Side-chain replacements in a minibinder against endoribonuclease L-PSP

The target is endoribonuclease L-PSP from Fannyhessea vaginae. Its site consists of an exposed strand and the loops and helices around it. A 72-residue minibinder pairs its first strand with this target strand, while its second helix and other strands meet the surrounding surface. All structures and effects described here are computed predictions, plausible but untested by experiment.

Target sequence: MKYAISSADVSQSKGFYSQATTAGRLIFISGQTGIYGDEDHAFSYINQHSTYTQVSLSIAEQTENIIAIFMKLLDEVNCTLSDIAQLTIFVTSLDYLPEIDAVLQKYFDIPAPARNVAHVCSLPDNACVEIGCIACR

Starting binder sequence: MEEVKRFMRRNGIPESAVDMDELERALEEREEANRNRPDEGRVVLILIRVGDYVFIFRNKGDRLVPFGWRLQ

Here is the predicted structure of the unmutated complex.
């Protein structure tokens, strides 16, 4: 009936939820913030000559990372971004939407997915954008 | 620094294993460098190496809060 989806290339959840589930033809992907399990990327940069390093992620970069996670999870069920029917977008400012839309236009064809947008007070890990989706196979 | 000490206790890192003065100095320097500069919508991660430890901080307003760690 309901089955969890996982990917070796996507971090496991750290709470009581699945990263994605399938129920019949519907695929539900949990909200993603596009902030990696960032240690691995950042640690690869720090070396024996440096006492610090800094990584800065724009709204566009956060959005790109979310889409990459969607592709990895959908691939586990032989789906692509074209199978996404609906996006749910949470932002800590509505001013971020043009930058988010610019990224989405690179990855989604006409007809675009249905879309919910909400301004929220805060997101996990001080993220600025979180996107979840529903796909249909 | 109280927030960093709580983070270390939760993660089983004794304060005796870390040069806390060096960590505090490095953290204050990075907080000052990032004060009044966070781009709207940016997430900033700052890694600070102190001895055998690397601590990960992220921005929260003008402050940096602990986010992660590992031994190097």
């Amino acid at each position: 009936m309901k089955y969890a989806i996982s990917s070796a290339d996507v971090s496991q959840s750290k709470g009581f939820y699945s990263q994605a589930t399938t129920a019949g033809r519907l695929i539900f992907i949990s909200g993603q913030t596009g902030i990696y399990g960032d240690e691995d990327h950042a640690f690869s940069y720090i070396n024996q000559h440096s006492t610090y390093t800094q990584v800065s992620l724009s709204i566009a970069e956060q959005t790109e990372n979310i889409i990459a996670i969607f592709m990895k999870l959908l691939d586990e069920v032989n789906c692509t971004l074209s199978d996404i029917a609906q996006l749910t977008i949470f932002v800590t400012s509505l001013d971020y939407l043009p930058e988010i839309d610019a990224v989405l236009q690179k990855y989604f064809d006409i007809p675009a997915p249905a879309r919910n947008v909400a301004h929220v007070c805060s997101l996990p890990d001080n993220a600025c954008v979180e996107i979840g989706c529903i796909a249909c196979r | 620094m109280e927030e960093v000490k709580r983070f270390m206790r939760r993660n089983g890192i004794p304060e005796s294993a870390v040069d806390m003065d060096e960590l505090e100095r490095a953290l204050e320097e990075r907080e000052e460098a990032n004060r009044n500069r966070p781009d709207e919508g940016r997430v900033v991660l700052i890694l600070i190496r102190v001895g055998d430890y690397v601590f990960i901080f992220r921005n929260k307003g003008d402050r940096l809060v602990p986010f992660g760690w590992r031994l190097q």

Each variant is made from the best design so far, called the incumbent, and is compared with it. All replacements are in the binder.

The first variant carries R49K in the first strand, where arginine rests against target I46 and T51 and hydrogen bonds to the S50 backbone. Predicted binding is essentially unchanged, and the incumbent stays. Lysine keeps the I46 contact and the main-chain pairing with T51, so another long, basic side chain seems adequate.

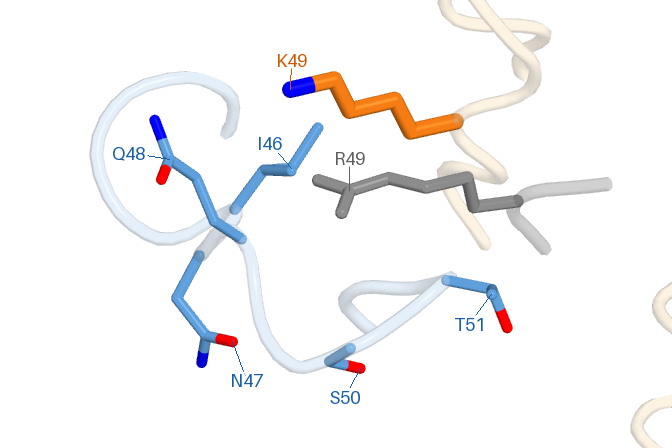
R49K is shown with target I46, N47, Q48, S50 and T51, with the old side chain gray, the new one orange and target residues blue. Dashes in these pictures mark polar contacts in a single prediction; the text counts only contacts that most of the models share.

R42M and V43D together alter the start of that strand. R42 hydrogen bonds to target S56 and touches S58, while V43 lies against target I35 and Q62 and pairs with the L57 backbone. Predicted binding is reduced. The binder can no longer be placed reliably; burying a charge at position 43 may be costly, but the two effects cannot be separated.

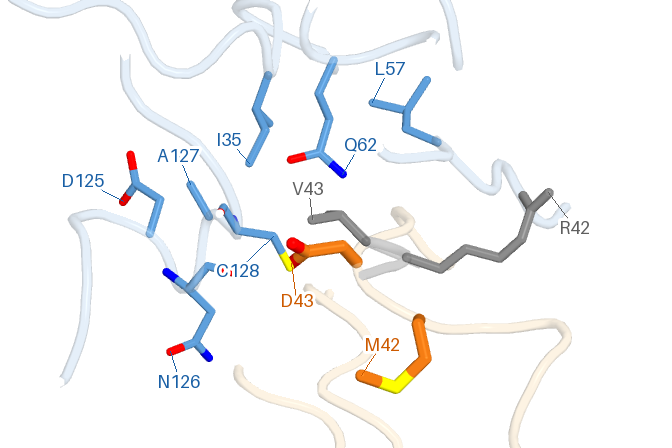
V43D and R42M are laid onto the earlier design's pose, beside target I35, L57, Q62 and D125 to C128.

In the second strand, R58L replaces an arginine that contacts target D125 and N126 and hydrogen bonds to the D125 backbone. This is predicted to strengthen binding, and the variant becomes the incumbent. Leucine keeps only the packing against D125, which suggests that nonpolar fit matters more here than the hydrogen bond.

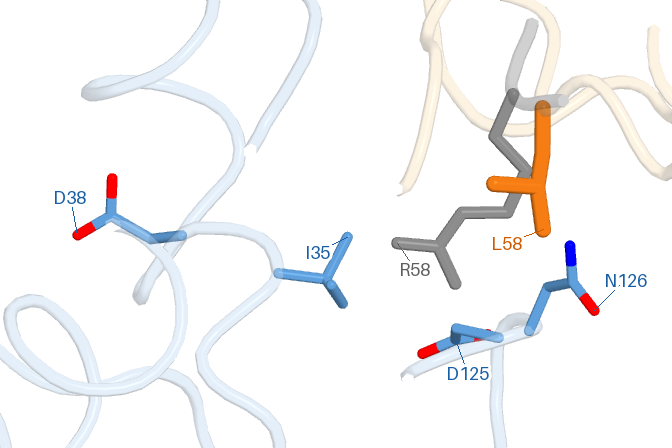
R58L is shown with target I35, D38, D125 and N126.

The next variant combines R30I in the second helix with V44E in the first strand. R30 only grazes target T53 and Q54, and V44 sits against Q54. Predicted binding is improved, and both replacements are carried forward. I30 meets the ring of target Y52, while E44 hydrogen bonds to target Q54 and reaches target I46. Either change, or both, could be responsible.

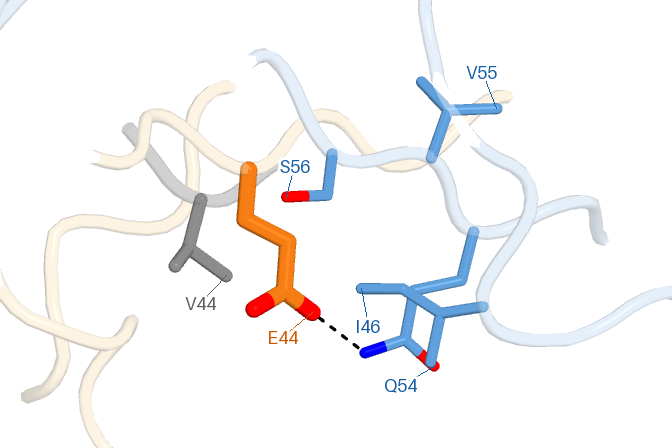
V44E is shown with target I46, Q54, V55 and S56.

F67Y adds a hydroxyl to a third-strand ring that contacts target I35 and D125. The replacement is predicted to weaken binding. Tyrosine keeps both partners and adds target Y36, so its own contacts do not explain the decline, although several first-strand contacts shift.

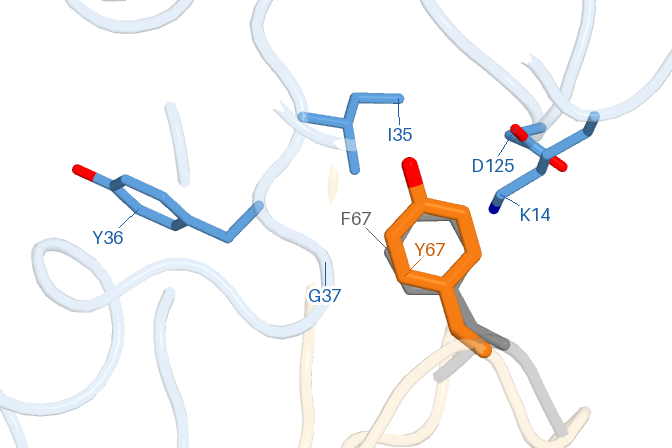
F67Y is shown with target K14, I35, Y36, G37 and D125.

G41I changes the loop before the first strand, where the glycine backbone hydrogen bonds to target I59 and Y96. Predicted binding is greatly reduced. No dependable arrangement of the complex emerges, perhaps because the loop needs the small size or backbone freedom of glycine.

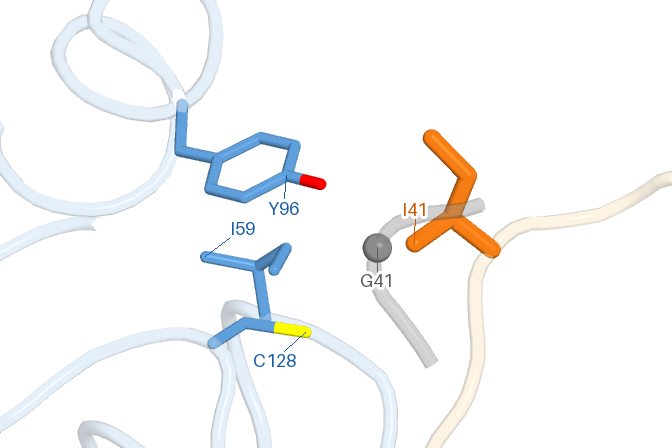
G41I is shown with target I59, Y96 and C128.

R49N shortens a residue that, in this incumbent, hydrogen bonds to target T53. Predicted binding is reduced. Asparagine makes no persistent contact with the target, probably because it lacks the reach that arginine and lysine share.

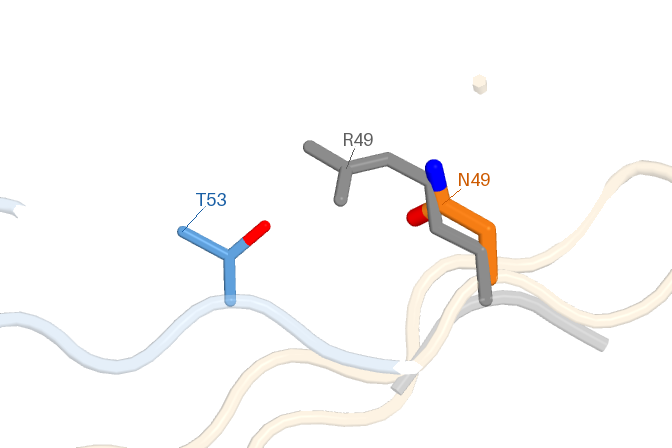
R49N is shown with target T53.

F67T removes the ring lying against target I35 and D125, and is predicted to weaken binding. Threonine makes only a main-chain hydrogen bond to target N126, which apparently does not make up for the lost aromatic packing.

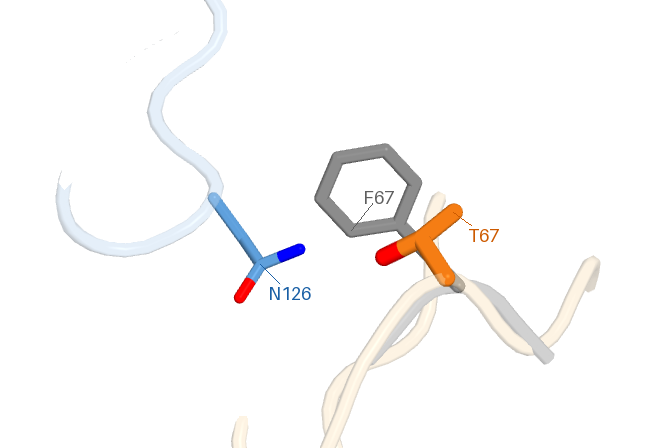
F67T is shown with target N126, with the old binder laid onto the new pose.

In the second helix, N34A trims an asparagine that here just brushes target Q54. Predicted binding is reduced. Alanine has no lasting target contact. Since N34 hydrogen bonds to Q54 in the starting design, its amide may contribute more than the light contact implies.

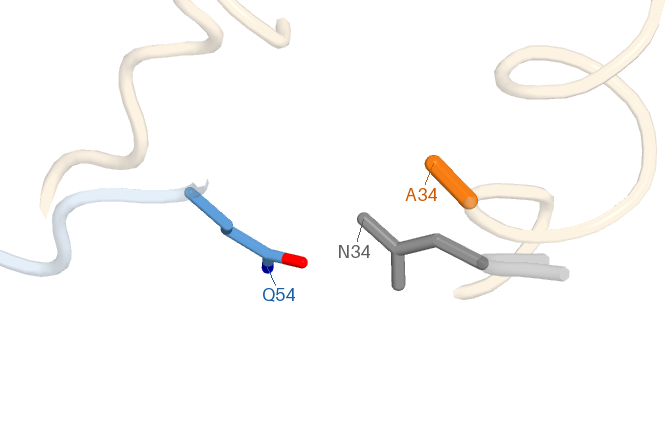
N34A is shown with target Q54.

A33W enlarges the neighbouring residue, which is only marginally in contact with target Y52. It is predicted to weaken binding. Tryptophan merely skims target N47 and Y52, so it seems to add bulk without finding a surface to cover.

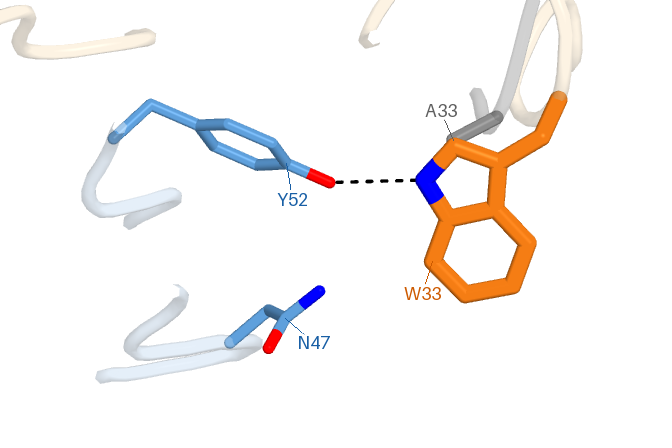
A33W is shown with target N47 and Y52.

G41F and R49Q together replace the glycine bonded to target I59 and Y96 and the arginine bonded to target T53. Predicted binding is sharply reduced, and the placement of the binder becomes uncertain. The resemblance to G41I points to the loss of glycine, though R49Q may contribute.

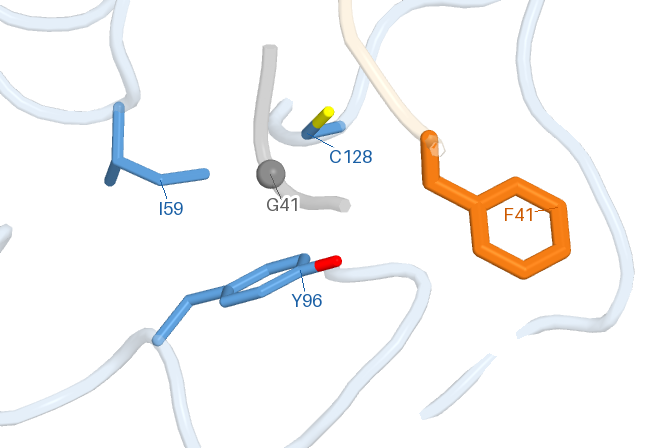
G41F is laid onto the earlier design's pose, beside target I59, Y96 and C128.

N59R lengthens a second-strand residue that lightly touches target N126. Predicted binding is improved, and the replacement is kept. R59 hydrogen bonds to N126 through its backbone, binder K60 also meets N126, and binder R49 regains bonds to target S50 and T51, although the bond from G41 to target I59 is lost. The benefit may come from a change in how the binder sits, since the new side chain has no evident partner.

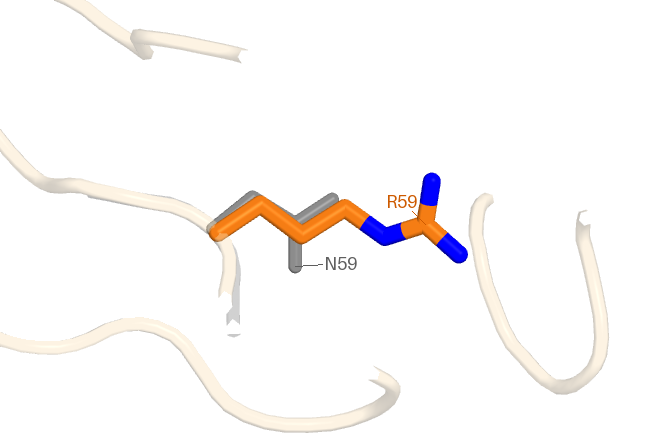
N59R is shown with no target residue near enough to be drawn.

R37W and F67I combine a change in a loop residue at the fringe of target I46 and Q54 with removal of the ring against target I35 and D125. The pair is predicted to weaken binding greatly. W37 settles against target I46 and S56, while I67 has only a backbone hydrogen bond to target K14. Loss of the ring is a plausible cause, as with F67T, but is not isolated here.

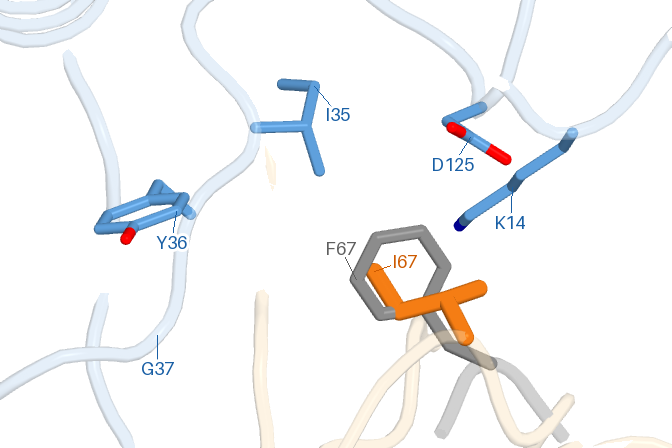
F67I is shown with target K14, I35, Y36, G37 and D125.

E40F and I48H alter two peripheral residues, one in the loop near target Y96 and one in the first strand near target T51 and Y52. Predicted binding is much reduced. F40 covers target S93 and Y96, and H48 bonds to the T51 backbone, yet binder R42 loses its salt bridge to target E61. The new contacts may come at the expense of better ones, though neither replacement can be singled out.

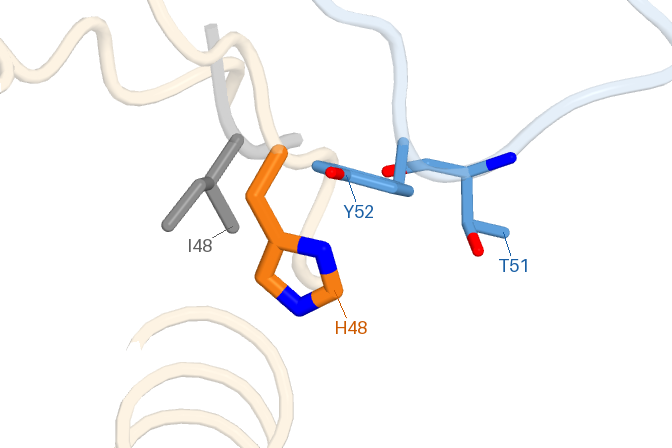
I48H is shown with target T51 and Y52.

F67Y is now made in the incumbent carrying R59, where phenylalanine still contacts target I35 and D125. Predicted binding is about unchanged, and phenylalanine is retained. Tyrosine contacts only D125. Its cost appears to depend on the rest of the design, and in neither setting does the hydroxyl bring a gain.

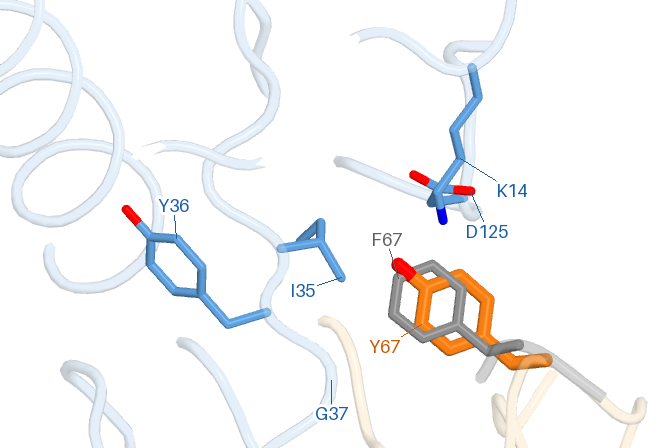
F67Y is shown with target K14, I35, Y36, G37 and D125.

R42M, this time alone, removes an arginine that hydrogen bonds to target S56, lies along S56 and S58, and forms a salt bridge with E61. Predicted binding is greatly reduced. Methionine makes only glancing contacts, suggesting that length without charge or hydrogen-bond donors is insufficient.

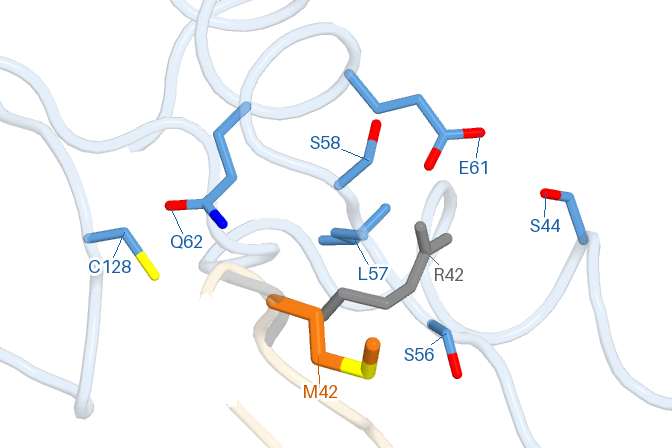
R42M is shown with target S44, S56, L57, S58, E61, Q62 and C128.

L58V shortens the side chain resting on target D125. It is predicted to weaken binding. Valine still touches D125, so the contacts offer no clear explanation; leucine may simply fit the space better than valine or arginine.

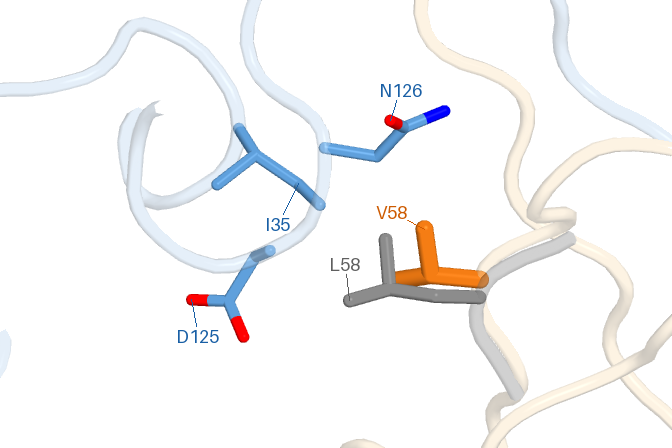
L58V is shown with target I35, D125 and N126.

I46Q puts an amide in place of the first-strand isoleucine that lies against target Y52 and Q54. Predicted binding is reduced. Glutamine exchanges that packing for a hydrogen bond to the target T53 backbone, probably a poor trade beside an aromatic ring.

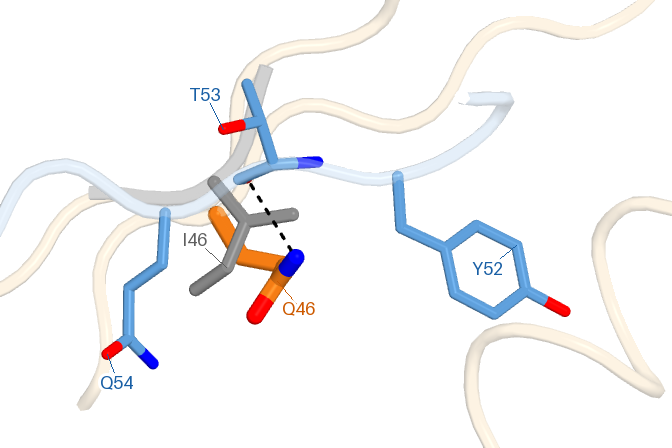
I46Q is shown with target Y52, T53 and Q54.

R42S places a small polar residue where arginine engages target S56, S58 and E61. This is predicted to weaken binding severely. Like methionine, serine makes only faint contacts, supporting the inference that this position needs both reach and positive charge.

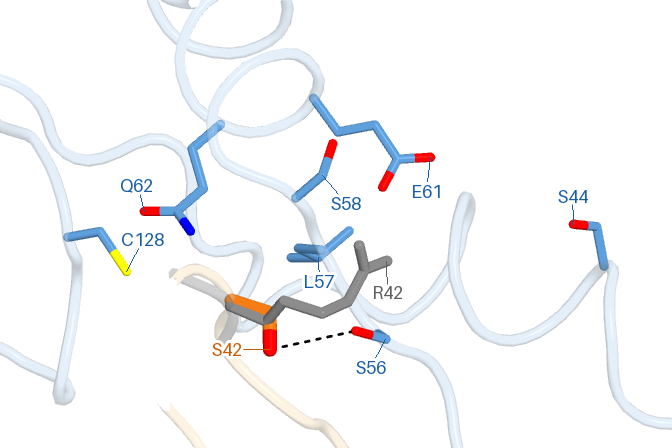
R42S is shown with target S44, S56, L57, S58, E61, Q62 and C128.

The best design overall carries R30I, V44E, R58L and N59R. Its predicted binding is greatly improved over the start, and its interface is modelled with confidence.

Final binder sequence: MEEVKRFMRRNGIPESAVDMDELERALEEIEEANRNRPDEGRVELILIRVGDYVFIFLRKGDRLVPFGWRLQ

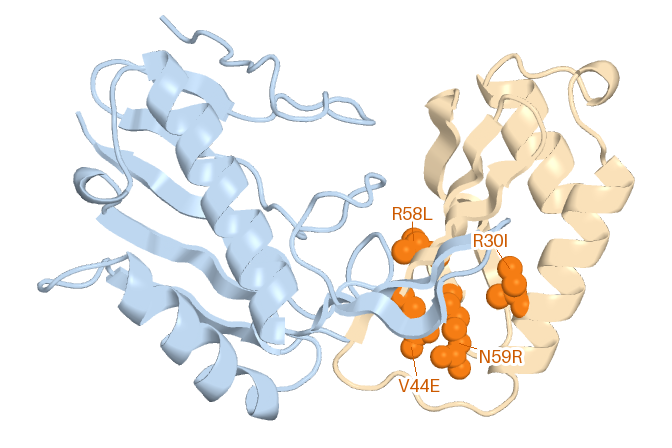
The whole final complex is shown with the target pale blue, the binder pale orange and side chains that differ from the start as orange spheres.

The predictions favor a binder that extends the target's sheet, with binder positions 43, 45, 47 and 49 pairing with the backbone of target L57, V55, T53 and T51. Glycine at 41 and arginine at 42, which reaches target S56 and E61, are the most sensitive to single replacements. Along the strand, the favored side chains are nonpolar at 43 and 45 against target I35, nonpolar at 46 against target Y52, and long and basic at 49. Isoleucine at 30 and glutamate at 44 are favored as a pair, facing target Y52 and Q54, with asparagine at 34 also bonding to Q54.

At the target's D125 and N126 loop, the predictions favor binder leucine at 58, arginine at 59 and an aromatic ring, preferably phenylalanine, at 67. They disfavor bulk at 33 or 41, uncharged residues at 42, a polar side chain at 46, and smaller side chains at 34, 49, 58 or 67. Added contacts at the rim do not improve predicted binding in variants that also lose the salt bridge at 42 or the ring at 67.